# Side-chain swaps in a nanobody against a phage single-stranded DNA binding protein

The starting design is a 116-residue nanobody set against a single-stranded DNA binding protein from an unclassified Caudoviricetes phage, possibly just one domain of it. All structures and binding outcomes here come from computation, and none has been measured.

Target: MSTEITTSTAANPLAGMSATNGIFTTVKGDDFETKAKIFNAVNDAKPVSDLGGKPFEIADLVIESTEFVNEKTGEIEPAVRTIFITPSGDAYQAFSGPIFNAAKRILTLLGEPSQWPAPLKVRVTEEGSGKNRFYKLTLV

Starting nanobody: EVQLVESGGGQVETGGSLRLSCQASGSIEDLMLMAWFRQRPGKEREFVATIIPLVNLPTYGSSVKGRFTISRDNAKSTVYLQMNSLKPEDTAVYYCYAKEDDTPSWGQGTQVTVSS

Here is the predicted structure of the unmutated complex.
Amino acid sequence: MSTEITTSTAANPLAGMSATNGIFTTVKGDDFETKAKIFNAVNDAKPVSDLGGKPFEIADLVIESTEFVNEKTGEIEPAVRTIFITPSGDAYQAFSGPIFNAAKRILTLLGEPSQWPAPLKVRVTEEGSGKNRFYKLTLV
Amino acid sequence: EVQLVESGGGQVETGGSLRLSCQASGSIEDLMLMAWFRQRPGKEREFVATIIPLVNLPTYGSSVKGRFTISRDNAKSTVYLQMNSLKPEDTAVYYCYAKEDDTPSWGQGTQVTVSS
């Protein structure tokens, strides 16, 4: 799987983010250091569930187009991976539609991270029961 | 559930081009992703290309990278697959696919036949 990394430019919230080869990011810059930061976030991101509902801060986002094997069918399916980068550079990720939609609402309502007064404090909780479990992202 | 209608299939000679269209019943900006799959004769259905409409982020299967281009037109609620440099191996039924959340939707398929 091959992925290229791009930087964002500004005109409107979504136009300030750029995409190539399956990775879109709000991280600003085009230098090697910036590309290394994004590379590490994509490679090292831990499941957001590892936080167990503990609050964390979002400084930047990465949205990755990727694939996974559907365990029930054995088929390779396309997927969207949402990656949150903290101010310290740690990264947390989810494949969940609800988490992606929360990221979408954050970007459309609050704009890109450079426009936020401070890193965004959030938490991710598991909601529902049995087969109807889902992840929910809320602002704290 | 989103409804998907493909069009643009047909017969073309090796080296030719075709453009497939997939019209969605609602706004594609609300979709998590859209994609094209294909099923070649005697083969299992396989991924061809994906686009994340929110950020206009395309990706491609290795066999079509550099030859196929996926794009969107939000005003028409349509995703396109521009297929260039077609080969007989590209002969397949092409399916449009979308995820609204974690729920997939499939189109009916459109036949593409690439003759020698």
């Amino acid at each position: 799987m091959s992925t290229e990394i791009t930087t964002s430019t500004a005109a409107n919230p979504l136009a300030g983010m750029s995409a190539t080869n399956g990775i879109f990011t709000t991280v600003k810059g085009d230098d090697f250091e910036t590309k290394a930061k994004i590379f590490n976030a994509v490679n090292d991101a831990k499941p957001v569930s590892d936080l167990g509902g503990k609050p964390f801060e979002i400084a930047d986002l990465v949205i990755e187009s990727t694939e996974f094997v559907n365990e029930k069918t054995g088929e390779i399916e396309p997927a969207v991976r949402t990656i949150f980068i903290t101010p310290s550079g740690d990264a947390y990720q989810a494949f969940s539609g609800p988490i992606f939609n929360a990221a979408k609402r954050i970007l459309t309502l609050l704009g890109e991270p450079s426009q936020w007064p401070a890193p965004l404090k959030v938490r991710v909780t598991e909601e529902g029961s049995g087969k109807n479990r889902f992840y929910k992202l809320t602002l704290v | 559930e989103v409804q998907l209608v493909e069009s643009g299939g047909g017969q073309v000679e090796t080296g030719g081009s075709l453009r497939l269209s997939c019209q969605a019943s609602g706004s594609i900006e609300d979709l998590m992703l859209m994609a094209w799959f294909r099923q070649r004769p005697g083969k299992e259905r396989e991924f061809v290309a994906t686009i994340i409409p929110l950020v206009n982020l395309p990706t491609y299967g290795s066999s079509v990278k550099g030859r196929f281009t996926i794009s969107r037109d939000n005003a028409k609620s349509t995703v396109y697959l521009q297929m260039n440099s077609l080969k007989p191996e590209d002969t397949a039924v092409y399916y449009c696919y979308a995820k609204e959340d974690d729920t997939p939707s499939w189109g009916q398929g459109t036949q593409v036949t690439v003759s020698s």

Residues are numbered sequentially along each chain, with no antibody numbering scheme.

The nanobody lies across a target strand, where its Leu33, Phe37, Thr50 and Tyr97 gather around target Pro78 and its Arg45 forms a salt bridge with target Glu75. CDR1 and CDR3 meet the target helix that carries Gly97, Phe100, Asn101 and Lys104. CDR2 also touches this helix and extends to the loops bearing target Leu14 and Phe24.

## Step 1: p.Val55Gln/p.Asp102Arg

The predicted loss is large. Binder Val55 in CDR2 originally rests against target Phe24, and binder Asp102 in CDR3 hydrogen-bonds to the backbone of target Gly97. The variant has no reliable placement on the target. A polar group beside an aromatic ring or the reversed charge could be responsible, and the starting design stays.

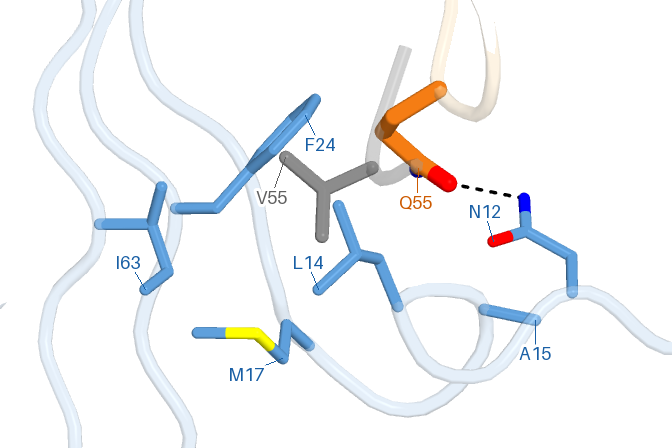
Close-up of p.Val55Gln near target Leu14, Phe24 and Ile63, with the old side chain gray, the new one orange and target residues blue. Each close-up shows one of several predicted models, with close polar atoms joined by dashes; a bond that most other predictions lack is treated as absent in the text.

## Step 2: p.Glu29Lys/p.Ile52Val

Predicted binding is essentially unchanged. In CDR1, binder position 29 gives up its backbone hydrogen bond to target Lys104 and only grazes it. In CDR2, the shorter Val52 keeps target Phe100 but no longer reaches Ser65 or Val80. New contacts, from binder Thr59 to target Asn21 and binder Lys65 to target Ala19, may compensate. Neither swap is kept.

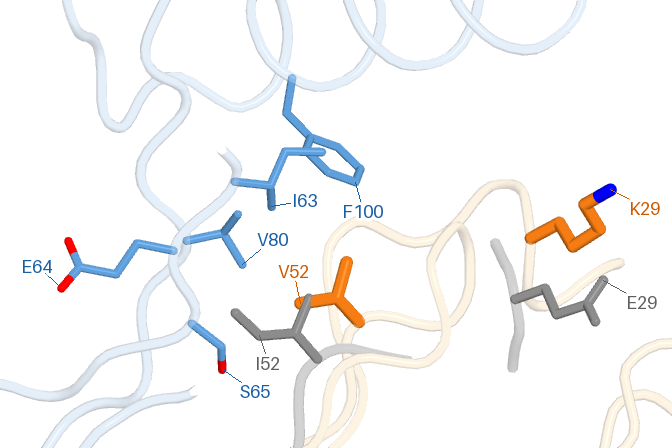
Close-up of p.Ile52Val, from the variant also carrying p.Glu29Lys, with target Ser65, Val80 and Phe100.

## Step 3: p.Asp30Gly/p.Ile52Ser

This pair is predicted to diminish binding sharply, and it is dropped. Binder Asp30 only brushes target Lys104, whereas Ile52 sits among target Ser65, Val80 and Phe100. After the swaps, no dependable complex emerges. Serine may supply too little hydrophobic surface where valine sufficed, though glycine could also loosen CDR1.

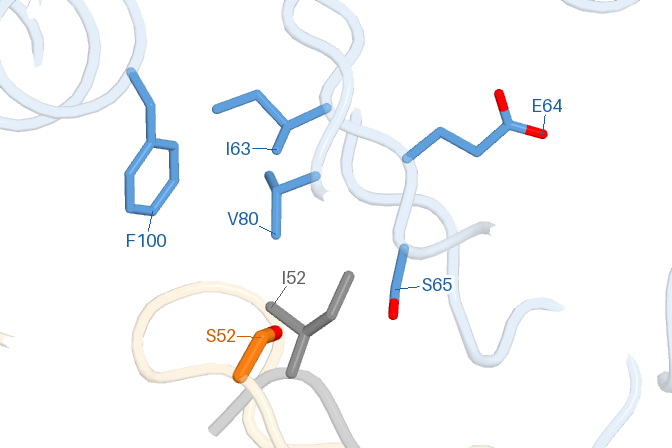
Close-up of p.Ile52Ser with target Ser65, Val80 and Phe100.

## Step 4: p.Leu54Met

The swap is predicted to be tolerated, with no real gain. Binder Leu54 in CDR2 lies against target Leu14, Phe100 and Lys104, and methionine retains the last two. One medium-sized hydrophobic side chain seems able to stand in for another. Leucine remains.

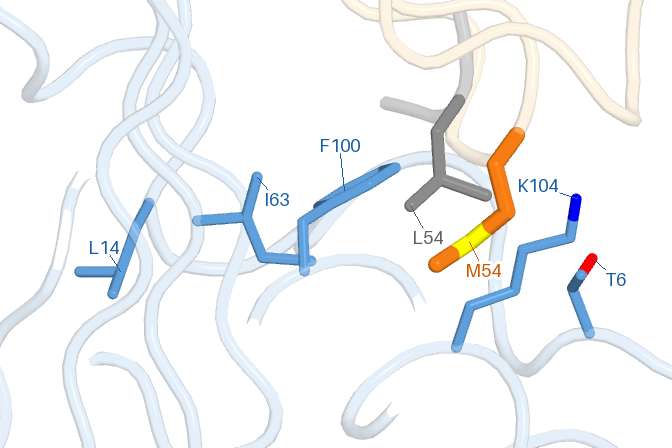
Close-up of p.Leu54Met with target Leu14, Phe100 and Lys104.

## Step 5: p.Asp101Asn

Predicted binding is improved. Binder position 101 in CDR3 hydrogen-bonds to the target's own Asn101 both before and after, so the contacts do not explain the gain. Possibly a neutral amide is cheaper to withdraw from water than a carboxylate. The variant becomes the best design so far.

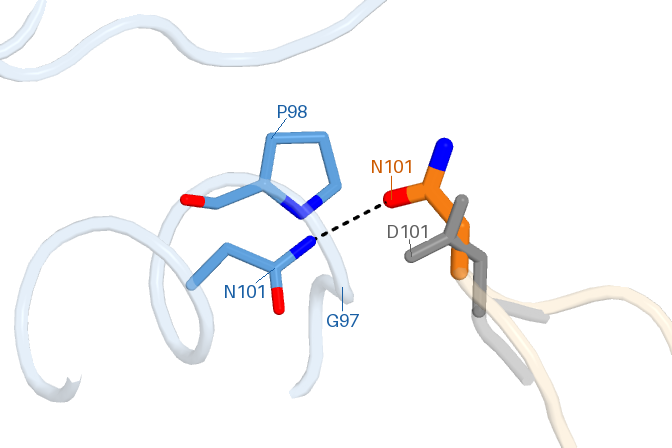
Close-up of p.Asp101Asn with target Gly97, Pro98 and Asn101.

## Step 6: p.Met32Asp/p.Leu57Ser

Together these give a predicted gain, and both are carried forward. In CDR1, binder Met32 lies against target Val80, Gly97 and Phe100, while its replacement hydrogen-bonds to target Asn101. In CDR2, Ser57 trades leucine's packing against target Gly22 and Ile23 for a hydrogen bond to the Gly22 backbone.

Binder Ile52 also picks up target Glu64 and binder Asn101 reaches target Pro98, although binder Leu54 leaves target Phe100. Small polar groups appear to suit these sites, but the credit belongs to the pair.

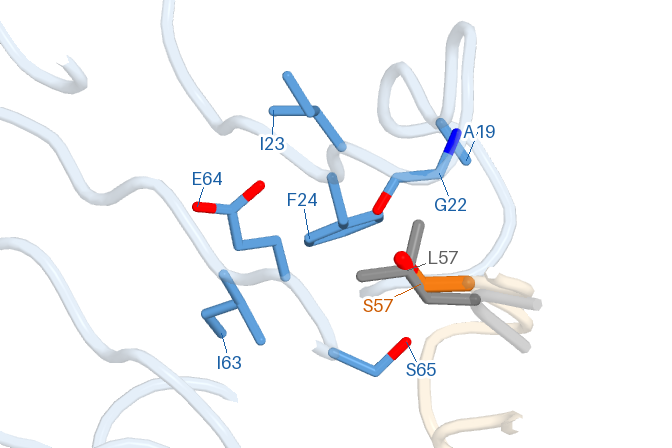
Close-up of p.Leu57Ser with target Ala19, Gly22, Ile23 and Phe24.

## Step 7: p.Asp32Leu

Leucine is predicted to be very damaging, so aspartate stays. Binder position 32 abandons its hydrogen bond to target Asn101 and nestles against target Val80 and Phe100. Binder Asp30 gains a salt bridge with target Lys104 and Leu54 regains target Phe100. However, binder Ile52, Asn101 and Asp102 lose target Glu64, Pro98 and Ser96, respectively. The hydrophobic side chain may shift how the loops sit, at a cost the new contacts cannot repay.

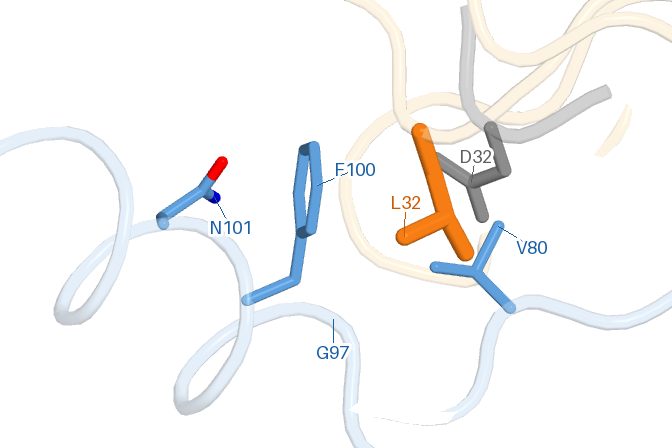
Close-up of p.Asp32Leu with target Val80, Phe100 and Asn101.

## Step 8: p.Leu54Asp/p.Asp102Lys

Predicted binding is greatly reduced. In the best design so far, binder Leu54 contacts target Leu14 and Lys104, and binder Asp102 touches target Ser96 and bonds to the Gly97 backbone. The variant cannot be placed with any certainty and is discarded. It puts a charge on a hydrophobic patch and, as in step 1, makes position 102 positive. Either could be harmful.

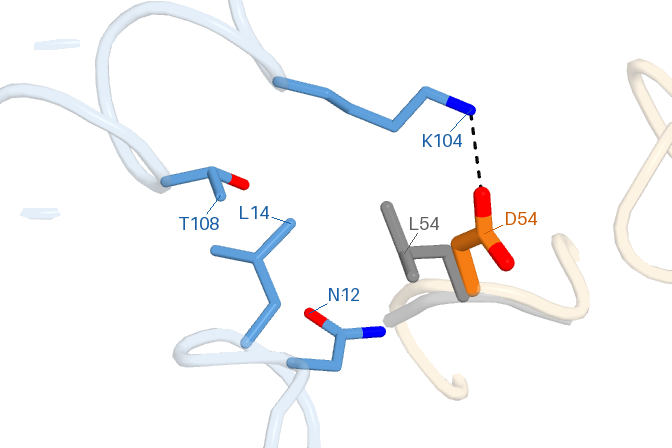
Close-up of p.Leu54Asp with target Asn12, Leu14 and Lys104.

## Step 9: p.Leu54Phe

Phenylalanine is predicted to boost binding. It keeps leucine's contacts with target Leu14 and Lys104 and adds both packing and a backbone hydrogen bond with target Asn12. Binder Asp30 gains a backbone hydrogen bond with target Lys104, and binder Val55 reaches target Ile63. The broad ring probably fills the space between the target's N-terminal loop and helix more fully. This is now the best design so far.

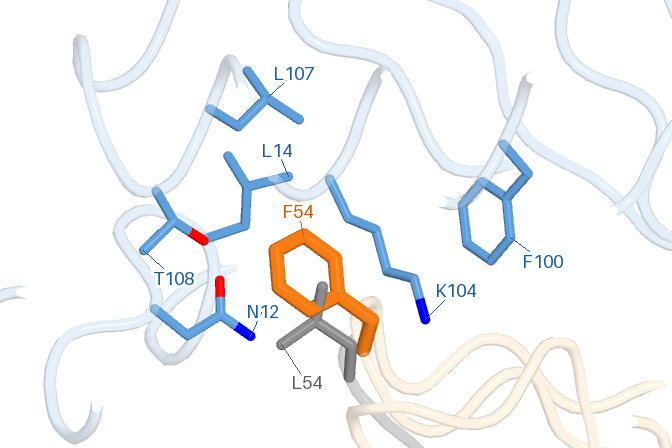
Close-up of p.Leu54Phe with target Asn12, Leu14, Phe100 and Lys104.

## Step 10: p.Asp32Tyr/p.Asn101Tyr

The result is a large predicted loss, and neither tyrosine is kept. Both binder positions surrender their hydrogen bonds to target Asn101. Tyr32 spreads over target Ala79, Val80, Gly97 and Phe100 and bonds to the backbones of Val80 and Phe95, while Tyr101 lies on target Gly97 and Pro98.

The binder gains contacts at target Gly22 and Pro78, but its Lys99 loses a hydrogen bond to the Pro78 backbone, its Phe54 stops packing against target Asn12, and its Ile52 leaves target Glu64. The added bulk seems to disturb the existing fit.

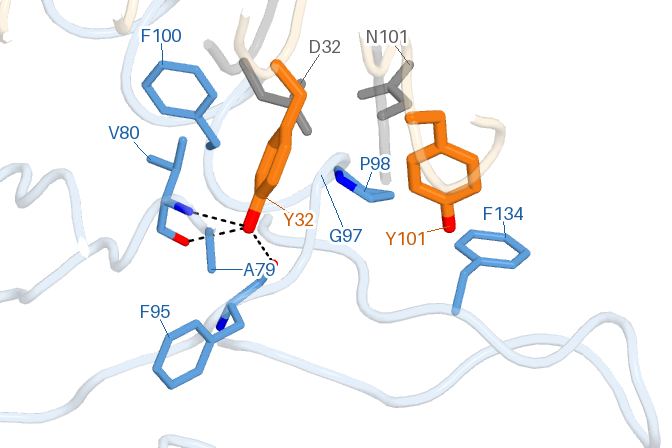
Close-up of p.Asp32Tyr/p.Asn101Tyr with target Val80, Phe95, Gly97, Pro98 and Phe100.

## Step 11: p.Leu31Met/p.Asp102Leu

These swaps are predicted to be strongly damaging and are set aside. In CDR1, binder position 31 loses its backbone hydrogen bond to target Lys104, with methionine just skimming Phe100 and Lys104. Binder Leu102 makes only faint contact with target Phe95 and Gly97, and its side chain cannot hydrogen-bond.

Binder Thr50 picks up target Pro78, but binder Glu29, Asp32 and Ile52 lose target Asn12, Asn101 and Glu64, respectively. The polar network appears to loosen, though neither swap can be singled out.

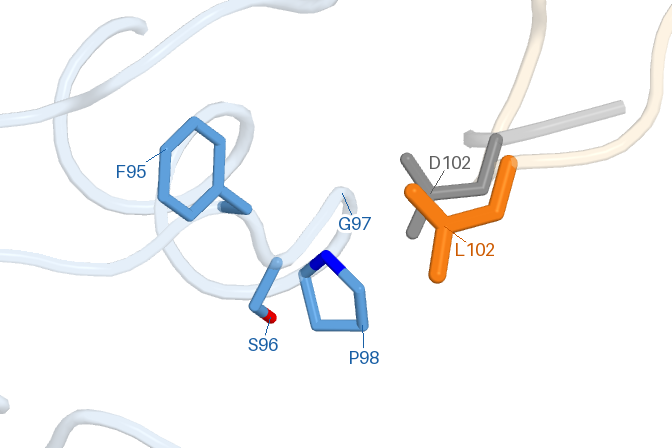
Close-up of p.Asp102Leu with target Phe95, Ser96 and Gly97.

## Step 12: p.Leu31Asp

Predicted binding is reduced drastically, and the variant has no trustworthy position on the target. Binder Leu31 bonds to target Lys104 through its backbone, which aspartate could in principle also do. The leucine side chain may therefore support the shape of CDR1, a role poorly suited to a small charged group. Leucine is retained.

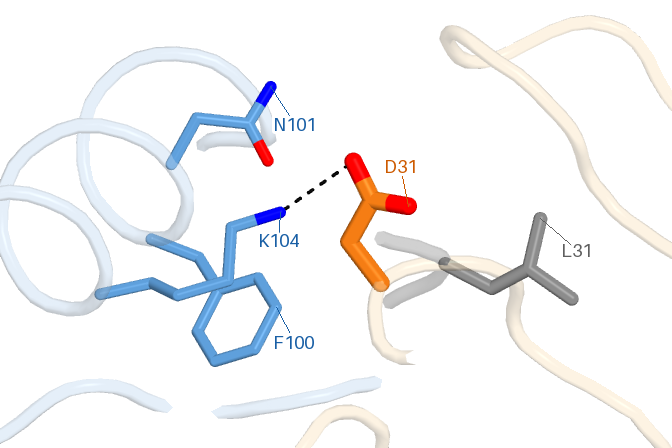
Close-up of p.Leu31Asp with target Phe100, Asn101 and Lys104.

## Step 13: p.Asp102Ala

Alanine brings a predicted loss and is not adopted. Binder position 102 gives up its hydrogen bond to the target Gly97 backbone and makes no lasting contact. The bond from binder Asp32 to target Asn101 also disappears. This lone swap points to a role for the carboxylate, which may cap the start of the target helix, where backbone NH groups lack partners.

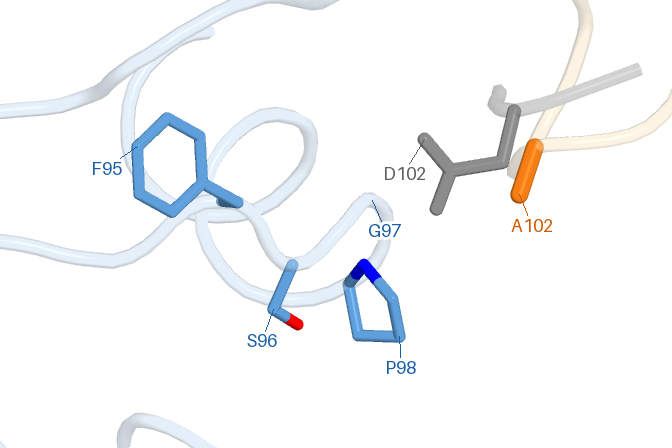
Close-up of p.Asp102Ala with target Ser96, Gly97 and Pro98.

## Step 14: p.Asp32Asn

Predicted binding is about the same. Asparagine at binder position 32 preserves the hydrogen bond to target Asn101, which suggests that compact size and polarity matter more here than charge. With no clear gain, aspartate stays.

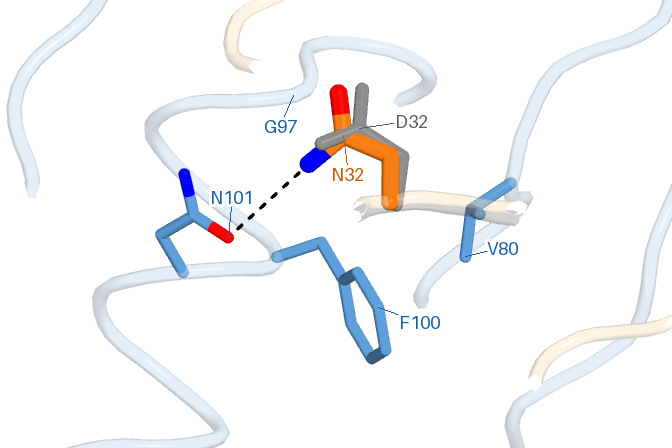
Close-up of p.Asp32Asn with target Val80, Phe100 and Asn101.

## Step 15: p.Asp32Asn/p.Phe54Thr

The combination is predicted to diminish binding and is not kept. Binder Asn32 again bonds to target Asn101, but Thr54 touches only target Lys104, giving up Asn12 and Leu14. Hydrogen bonds from binder Glu29 to target Asn12 and from the binder Asp30 backbone to target Lys104 vanish too. Since p.Asp32Asn alone makes little difference, threonine is the likely cause, apparently too small to span this patch.

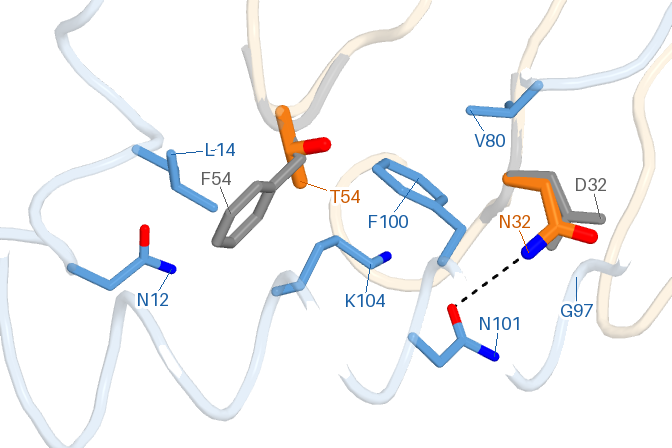
Close-up of p.Asp32Asn/p.Phe54Thr with target Asn12, Leu14, Asn101 and Lys104.

## Step 16: p.Asp102Gly

Predicted binding is reduced, so aspartate remains. Like alanine, binder Gly102 loses the bond to target Gly97 and has no stable partner. Binder Asp32 again releases target Asn101, and binder Ile52 leaves target Glu64. Flexibility does not seem to replace the missing hydrogen-bond acceptor.

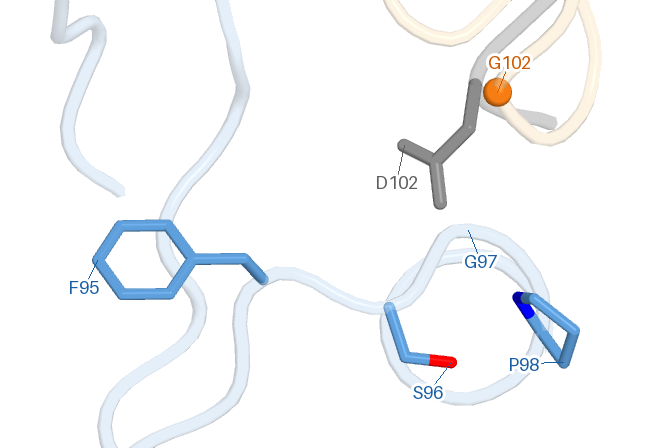
Close-up of p.Asp102Gly with target Ser96, Gly97 and Pro98.

## Step 17: p.Leu31Phe

This swap is predicted to be tolerated but offers no clear advantage, and leucine stays. Binder Phe31 keeps the backbone hydrogen bond to target Lys104, consistent with a bulky hydrophobic residue supporting the loop. Binder Asp32 loses its bond to target Asn101 at no evident cost, so that bond alone probably does not explain the earlier losses.

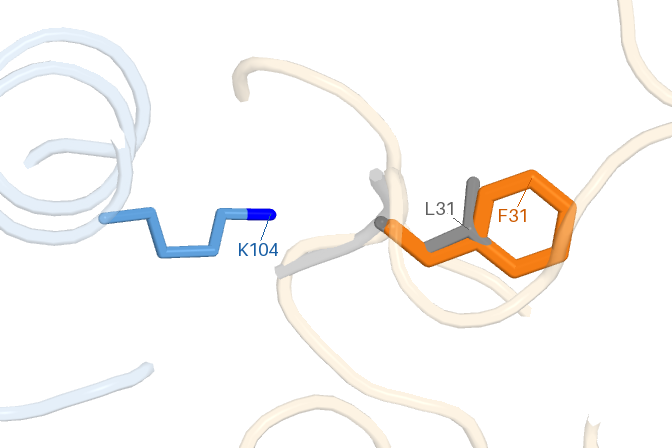
Close-up of p.Leu31Phe beside target Lys104.

## The final design

The best design overall comes from step 9 and carries p.Met32Asp/p.Leu54Phe/p.Leu57Ser/p.Asp101Asn. Its predicted binding is greatly improved over the start, and its interface is modelled with confidence.

Final nanobody: EVQLVESGGGQVETGGSLRLSCQASGSIEDLDLMAWFRQRPGKEREFVATIIPFVNSPTYGSSVKGRFTISRDNAKSTVYLQMNSLKPEDTAVYYCYAKENDTPSWGQGTQVTVSS

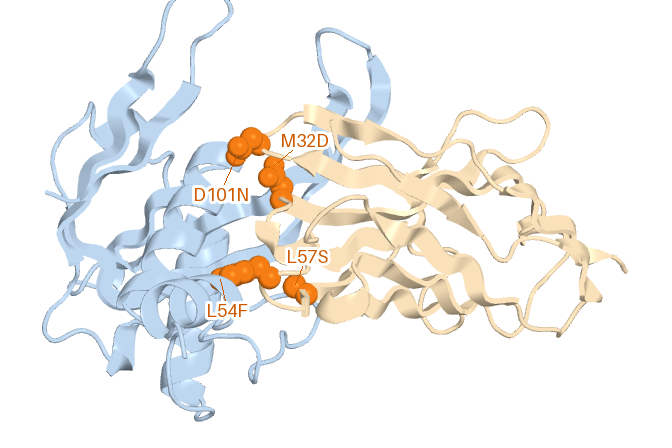
The whole final complex, with the target pale blue, the binder pale orange and side chains that differ from the start as orange spheres.

## What this target wants from a binder

Along the target helix, the predictions favor compact polar side chains. Binder Asp102 bonds to the target Gly97 backbone, and every variant replacing it fares worse. Facing target Asn101, they favor aspartate or asparagine at binder position 32 and asparagine at 101. Binder Ser57, tested only together with Asp32, supplies another small polar contact at target Gly22.

Hydrophobic bulk is favored at binder position 54, where phenylalanine does best against target Asn12, Leu14 and Lys104. Binder position 31 accepts leucine or phenylalanine, with the CDR1 backbone engaging target Lys104. Binder Ile52 and Val55 cover target Val80, Phe100 and Phe24. Binder Leu33, Phe37 and Tyr97 surround target Pro78, and binder Arg45 and Lys99 pair with target Glu75 and Glu77, though these five positions are untested.

The predictions argue against removing Asp102, placing leucine at 32 or aspartate at 31, and shrinking 54 to threonine. Serine at 52, aspartate at 54, glutamine at 55 and tyrosine at 32 or 101 are also suspect, although each appears only in a pair.